Biochemist: The target is a polymerase nucleotidyl transferase domain-containing protein from Bacteroidota: MIGKELANNIIEVLLPYMPSKIGIFGSYARNENKEGSDLDILISLKKPISLLKLVQLQQTLTDDLGIPVDLVTENSLKNPRLKQFIYHDLVTIYNEEE

The starting binder is a nanobody, numbered sequentially along its chain: QVQLQESGGGLVQPGGSLRLSCAASGDISNIPLMGWYRQAPGHQRELVAVKNSRKYQFYTESVKGRFTISRDNARKMVYLQMNSLKPEDTAVYYCNATTLVETGGHLRAKKYWGQGTQVTVSS

Co-folded model of the target and the binder:
């Protein structure tokens, strides 16, 4: 399970972009991460951001955390099989309303 | 739990400047996000600018390059420097603070609002 300090850091970096939900999936969510593993983050945004901004935000997170970050927006998930794969592992760390 | 007090609104001519201030008080040790929203008559309240407790900030497009948000975390203050003001900036400006609350194994937002301060830009 992702630690409280890391979760708080992820949330604090992302809060200015007005997320409705933030979750972790992949190896970090399963506690199977190794050195060099990507931190896989699913974010739900109330207002879409450009692909360029998403890439910049991903790089900002990587730099701040010192961990390679793969940042995925919920509205970019069109493939049902990929969506099911992500949601199978998903651990919610932030939900604005819940 | 958290109370917000705005100041600095007023009447200015187009091209003028104003600086808004907001002080947070109450039972809080950290405020992850603070910022400013505005509401003009007949419109919904809209985001103007927000800043986390560190270096990350966001501005709505119509104010980029003209407005600057800043924070004093120790005094729990947020500021909005508004330059090159236009008539379309006329609105009530509301301070917002967002705290994080633990619930069901994750965090959620709890938002607090000030009473608002009027900014009027007219010739």
């Amino acid at each position: 399970m992702i630690g409280k300090e890391l979760a708080n850091n992820i949330i604090e970096v992302l809060l200015p972009y007005m997320p409705s939900k933030i979750g972790i999936f992949g190896s970090y969510a399963r506690n199977e991460n190794k050195e060099g593993s990507d931190l896989d983050i699913l974010i739900s945004l109330k207002k879409p951001i450009s692909l360029l901004k998403l890439v910049q935000l991903q790089q900002t997170l990587t730099d701040d955390l010192g961990i390679p970050v793969d940042l995925v927006t919920e509205n970019s998930l069109k493939n049902p099989r990929l969506k099911q794969f992500i949601y199978h592992d998903l651990v919610t760390i932030y939900n604005e309303e819940e | 739990q958290v109370q917000l007090q705005e100041s600095g609104g007023g009447l200015v001519q187009p091209g003028g400047s104003l600086r808004l201030s907001c002080a947070a008080s109450g039972d809080i040790s950290n405020i992850p996000l603070m910022g400013w929203y505005r509401q003009a008559p007949g419109h919904q309240r809209e985001l103007v600018a927000v800043k986390n407790s560190r270096k990350y900030q966001f501005y709505t497009e119509s104010v980029k390059g003209r407005f600057t948000i800043s924070r004093d975390n120790a005094r729990k203050m947020v500021y909005l420097q508004m330059n090159s003001l236009k008539p379309e900036d006329t609105a009530v400006y509301y301070c917002n603070a967002t705290t994080l609350v633990e619930t069901g194994g994750h965090l959620r937002a709890k938002k607090y609002w000030g009473q608002g301060t009027q900014v009027t830009v007219s010739s």

Structural biologist: Every structure and effect we discuss is predicted; none comes from measurement.

Biochemist: Does changing the binder's arginine 108 to tyrosine reduce its hold on the target?

Structural biologist: No, the predicted hold is about the same. In CDR3, Arg108 rests against the target's Glu98, while tyrosine also reaches Asn95 and Glu97. Touching more of the target's tail brings no evident benefit, so the starting design remains the incumbent.

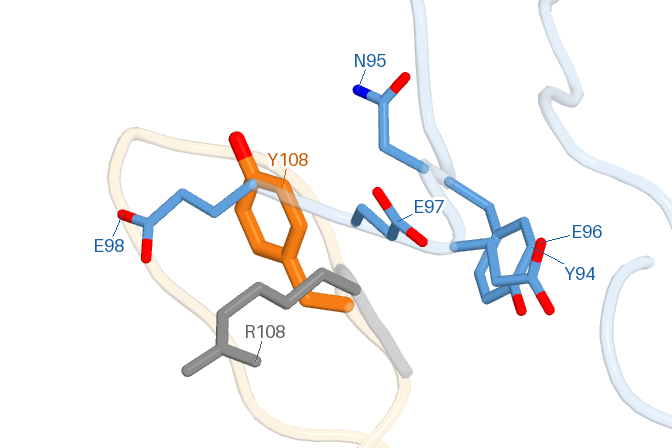
Arginine 108 to tyrosine, with the old side chain gray, the new one orange and target residues Tyr94 through Glu98 blue. Throughout, dashed lines are the polar contacts of just the one model drawn; a bond that most other predictions lack is treated as absent in the text.

Biochemist: How do you rate leucine 33 to tyrosine?

Structural biologist: Very harmful, by prediction. Leu33 in CDR1 lies against the target's Leu15 and Pro16, a good hydrophobic match. With tyrosine, the binder cannot be placed reliably on the target, so crowding by the larger ring is only a guess.

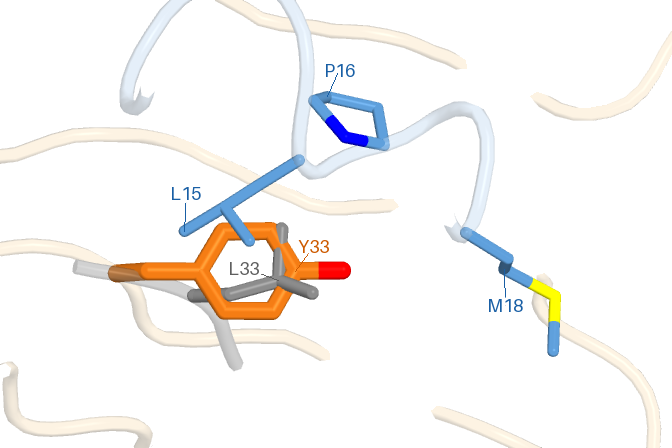
Leucine 33 to tyrosine, with target residues Leu15, Pro16 and Met18.

Biochemist: Does serine 53 to tyrosine help or hurt?

Structural biologist: It hurts predicted binding badly. Ser53 in CDR2 hydrogen-bonds to the target's Glu12, whereas tyrosine finds no consistent partner. Both carry a hydroxyl, but tyrosine probably holds it too far out to make the same bond.

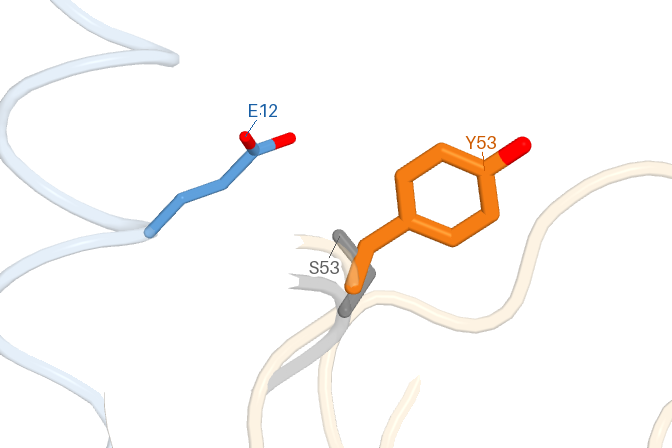
Serine 53 to tyrosine, with target residue Glu12.

Biochemist: What consequence does leucine 100 to phenylalanine have?

Structural biologist: Predicted binding becomes stronger, and this variant is the new incumbent. Leu100 in CDR3 touches the target's Ile11 and Tyr94; phenylalanine instead lies along the helix at Asn8, Ile11 and Glu12. Its broad ring may cover that surface better. Other contacts shift too: the binder's Leu47 takes over from Leu33 and Val50 on target Pro16. The binder's Leu33 now meets target Glu12, and its Asn52 bonds to that glutamate's side chain instead of the backbone.

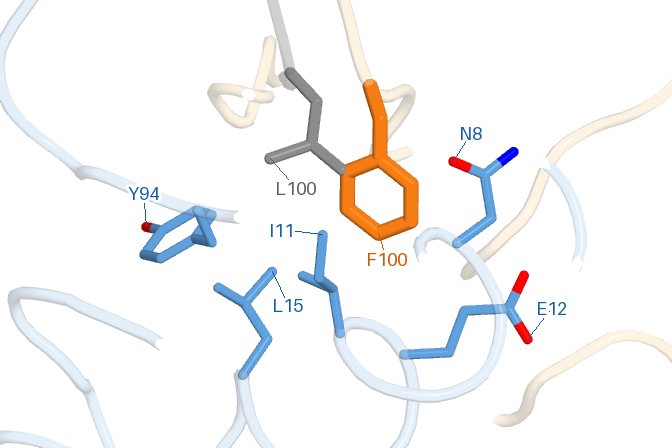
Leucine 100 to phenylalanine, with target residues Asn8, Ile11, Glu12 and Tyr94.

Biochemist: On that background, is the leucine 33 to tyrosine variant a stronger or weaker binder than the incumbent?

Structural biologist: Weaker, as modelled. Tyrosine keeps leucine's contacts with the target's Glu12 and Leu15 and adds a hydrogen bond to the Glu12 backbone. The binder's Phe100 gains target Leu15, but its Pro32 loses Glu12. On both backgrounds, the smaller, nonpolar leucine seems to fit better.

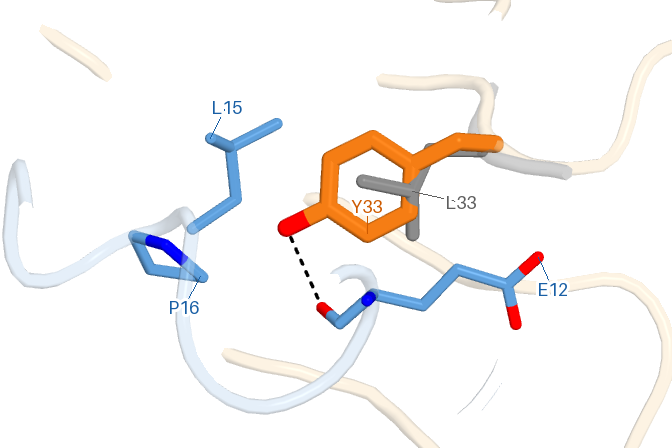
Leucine 33 to tyrosine, with target residues Glu12, Leu15 and Pro16.

Biochemist: How's binding affected by tyrosine 56 to phenylalanine?

Structural biologist: Positively, in the prediction, so the replacement is kept. Either ring at this CDR2 position sits against the target's Glu12, Val13, Pro16 and Thr60. Removing the hydroxyl sacrifices a hydrogen bond to the Val13 backbone, while the binder's Val50 regains target Pro16. Perhaps that bond does not repay the cost of taking a hydroxyl out of water.

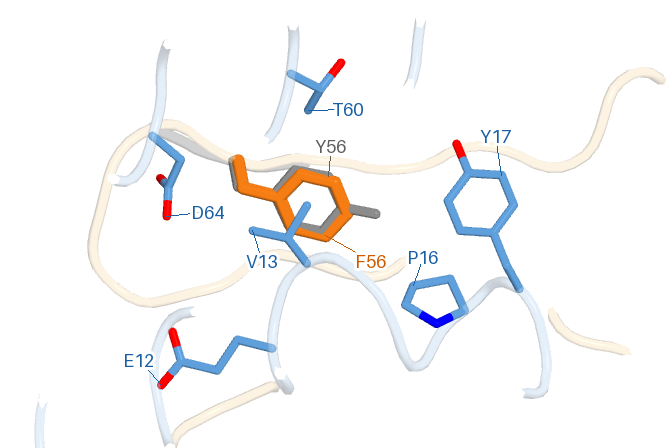
Tyrosine 56 to phenylalanine, with target residues Glu12, Val13, Pro16 and Thr60.

Biochemist: Does arginine 54 to lysine loosen the binder's hold?

Structural biologist: No, the computed hold is essentially unaffected, and arginine stays. Arg54 in CDR2 hydrogen-bonds to the target's Asn9 and forms salt bridges with Glu12 and Asp64. Lysine keeps the Asn9 bond but pairs with target Glu5, and the binder's Asn52 loses its bond to Asp64. This acidic surface apparently offers a positive charge alternative partners.

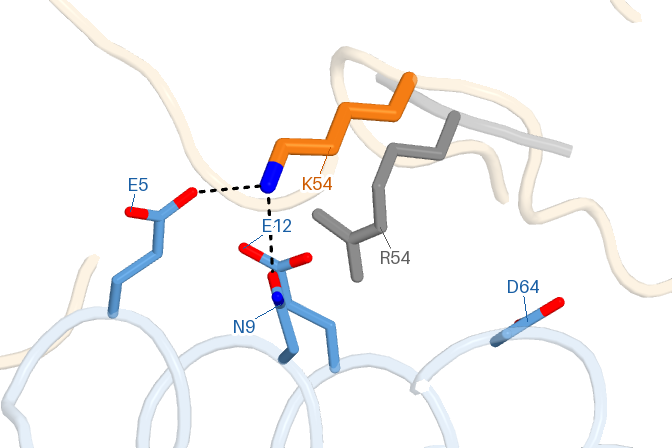
Arginine 54 to lysine, with target residues Glu5, Asn9, Glu12 and Asp64.

Biochemist: Rate proline 32 to tyrosine as a modification.

Structural biologist: Harmful to binding, the predictions suggest. Pro32 in CDR1 touches the target's Glu12; tyrosine does too, and adds a hydrogen bond to Asn8. Although the binder's Phe100 gains target Leu15, its Val50 loses Pro16 and its Phe56 loses Glu12. Exchanging a rigid proline for a bulky ring may disturb how the binder sits.

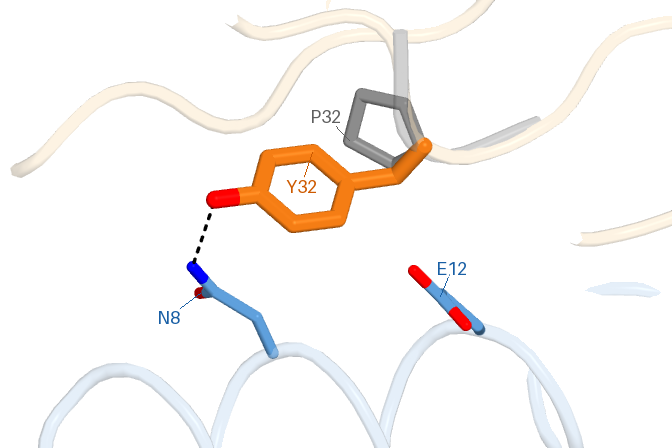
Proline 32 to tyrosine, with target residues Asn8 and Glu12.

Biochemist: Does phenylalanine 100 to serine help or hurt?

Structural biologist: It is predicted to hurt severely. Phe100 covers the target's Asn8, Ile11 and Glu12, and with serine no dependable bound arrangement emerges. A small polar side chain presumably cannot replace the ring's packing against the helix.

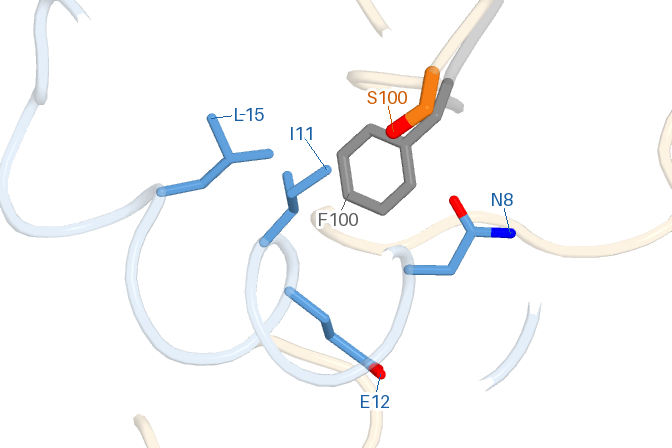
Phenylalanine 100 to serine, with target residues Asn8, Ile11, Glu12 and Leu15.

Biochemist: What does histidine 106 to leucine do to binding?

Structural biologist: Modelled binding becomes weaker. His106 in CDR3 lies along the target's strand from Thr92 to Asn95, while leucine reaches only Thr92 and Ile93. Next door, the binder's Leu107 gains contact with target Ala7 and Asn8 but loses its backbone hydrogen bond with Asn95. Looser pairing with the strand may be the cost.

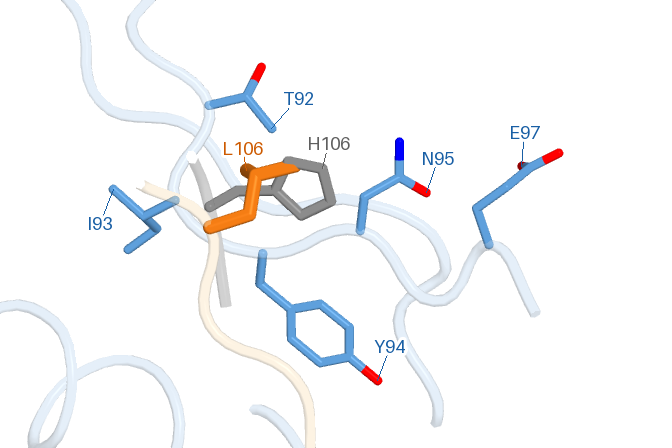
Histidine 106 to leucine, with target residues Thr92 through Asn95.

Biochemist: Is the arginine 108 to serine variant stronger or weaker than the incumbent?

Structural biologist: Neither; it is predicted to be about on par, so arginine remains. Here Arg108 only grazes the target's Tyr94, Asn95, Glu97 and Glu98, and serine just brushes the first two. Together with the tyrosine variant, this suggests that the side chain contributes little.

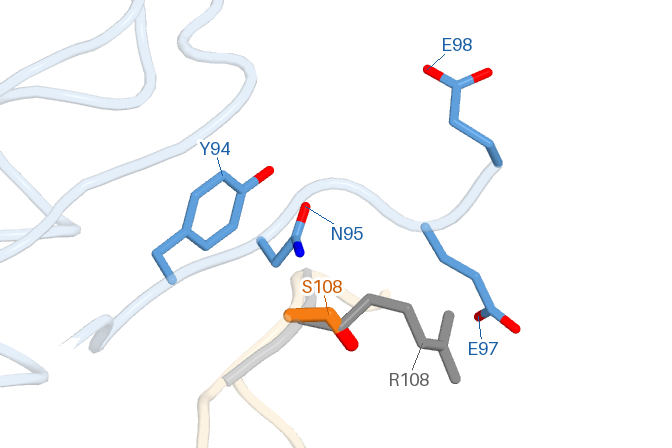
Arginine 108 to serine, with target residues Tyr94, Asn95, Glu97 and Glu98.

Biochemist: How's binding affected by phenylalanine 56 to serine together with phenylalanine 58 to leucine?

Structural biologist: Very negatively, by prediction. Ser56 merely skims the target's Val13, Pro16 and Thr60, where the ring sits snugly. Leu58, also in CDR2, retains the contacts with target Pro16 and Tyr17. The binder's Leu47 leaves Pro16, and hydrogen bonds to target Glu12 rearrange. Lost aromatic packing is a plausible cause, but neither replacement can be blamed alone.

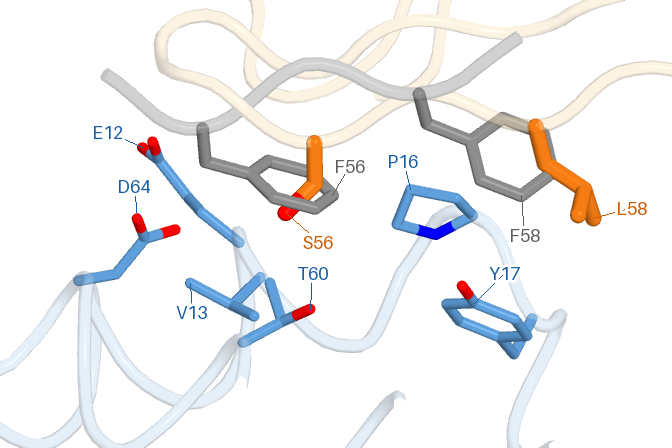
Phenylalanine 56 to serine and phenylalanine 58 to leucine, with target residues Val13, Pro16, Tyr17 and Thr60.

Biochemist: Does combining histidine 106 to valine with leucine 107 to tyrosine reduce the hold?

Structural biologist: No, the predicted hold becomes firmer, and both replacements join the incumbent. Val106 keeps histidine's contacts with the target's Thr92, Tyr94 and Asn95, giving up Ile93. Tyr107 preserves the backbone hydrogen bonds with target Ile93 and Asn95 and extends leucine's packing on Ile11 to Ala7. The pair may work by covering more helix while staying paired with the strand, though their contributions cannot be separated.

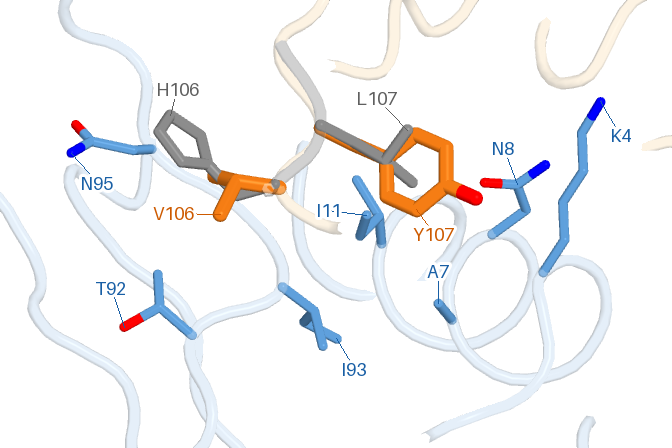
Histidine 106 to valine and leucine 107 to tyrosine, with target residues Ala7, Ile11, Thr92, Ile93 and Asn95.

Biochemist: How would you rate phenylalanine 58 to tyrosine?

Structural biologist: Neutral, most likely, going by the prediction. Both rings rest on the target's Pro16 and Tyr17, and the added hydroxyl makes no hydrogen bond to the target. It seems to be tolerated without adding anything, and phenylalanine stays.

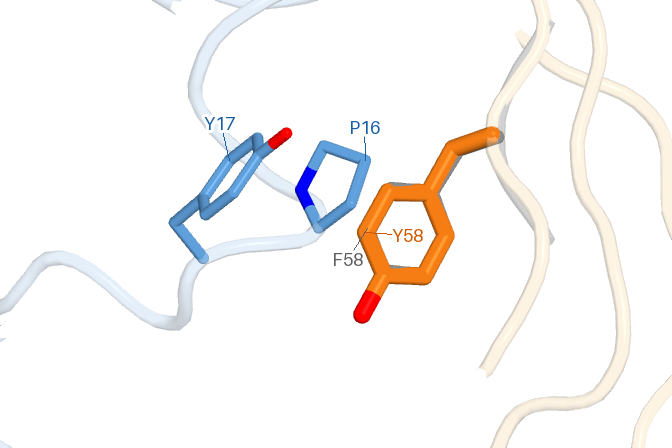
Phenylalanine 58 to tyrosine, with target residues Pro16 and Tyr17.

Biochemist: Does lysine 55 to arginine help or hurt?

Structural biologist: Neither, as computed, so the incumbent stands. Lys55 in CDR2 leans on the target's Asp63 and hydrogen-bonds to its backbone. Arginine loses the packing but keeps the bond, suggesting that either long donor can serve.

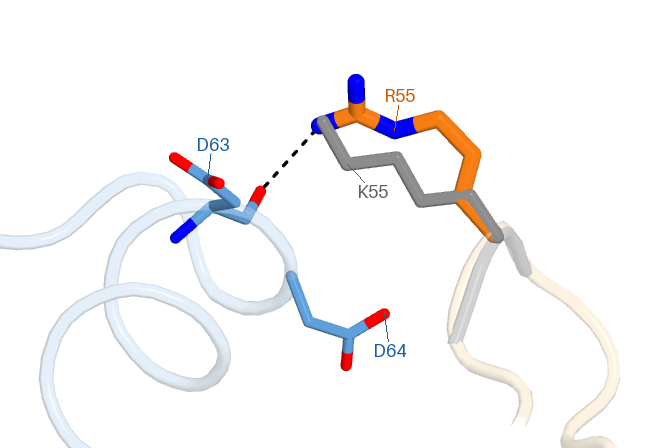
Lysine 55 to arginine, with target residues Asp63 and Asp64.

Biochemist: With Val106 and Tyr107 now in the binder, what consequence does phenylalanine 100 to serine have?

Structural biologist: Binding is expected to weaken. Serine scarcely reaches the target's Asn8 and Ile11 and drops the ring's contact with Glu12. The binder's Phe56 also loses Glu12, although it gains a backbone hydrogen bond to target Asp64, and Tyr107 reaches target Lys4. The altered CDR3 may cushion the loss this time, but the ring still appears to matter.

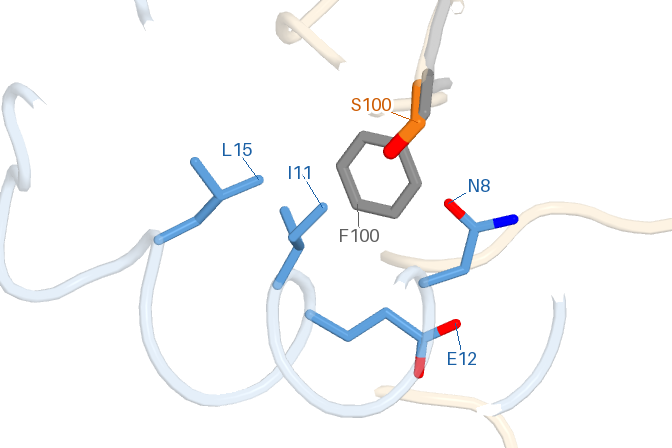
Phenylalanine 100 to serine, with target residues Asn8, Ile11, Glu12 and Leu15.

Biochemist: Is a variant with leucine 33 to alanine and phenylalanine 100 to tyrosine stronger or weaker than the incumbent?

Structural biologist: Far weaker, in the prediction. Ala33 loses leucine's contact with the target's Leu15 and hardly meets Glu12, while Tyr100 still covers target Asn8, Ile11 and Glu12. Again the binder's Phe56 loses Glu12 and its Tyr107 gains Lys4. A gap left by alanine, an awkward hydroxyl on the ring, or both could be responsible.

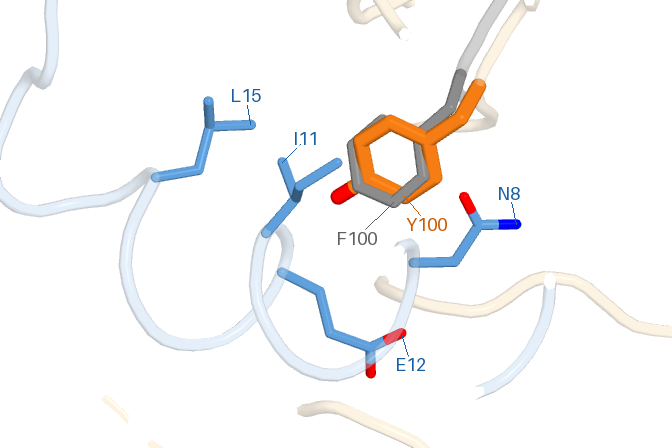
Phenylalanine 100 to tyrosine, with target residues Asn8, Ile11, Glu12 and Leu15.

Biochemist: Which design is best overall?

Structural biologist: The one carrying tyrosine 56 to phenylalanine, leucine 100 to phenylalanine, histidine 106 to valine and leucine 107 to tyrosine. It is predicted to bind far better than the start, with a confidently modelled interface.

Its sequence is: QVQLQESGGGLVQPGGSLRLSCAASGDISNIPLMGWYRQAPGHQRELVAVKNSRKFQFYTESVKGRFTISRDNARKMVYLQMNSLKPEDTAVYYCNATTFVETGGVYRAKKYWGQGTQVTVSS

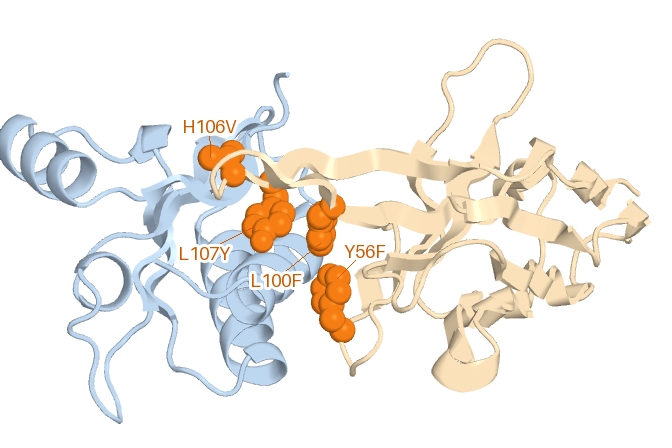
The whole final complex, with the target pale blue, the binder pale orange and side chains that differ from the start as orange spheres.

Biochemist: What does this target want from a binder?

Structural biologist: The predictions favor nonpolar packing along the target's surface from Ala7 to Tyr17. On the binder, that means phenylalanine at 100 and 56, leucine at 33, proline at 32, and either phenylalanine or tyrosine at 58. They also favor Val106 and Tyr107 as a pair, with the backbone of 107 bonded to the target's strand at Ile93 and Asn95. Arginine or lysine serves at binder positions 54 and 55, facing acidic target residues, while 108 accepts quite different side chains.

They disfavor tyrosine at binder positions 32, 33 and 53, serine at 100, and leucine at 106 as a lone replacement. Shrinking both rings at 56 and 58 fares badly, as does pairing Ala33 with Tyr100. An extra hydrogen bond is no guarantee of improvement: in these predictions, a well-fitting nonpolar side chain repeatedly does better than a tyrosine that makes one.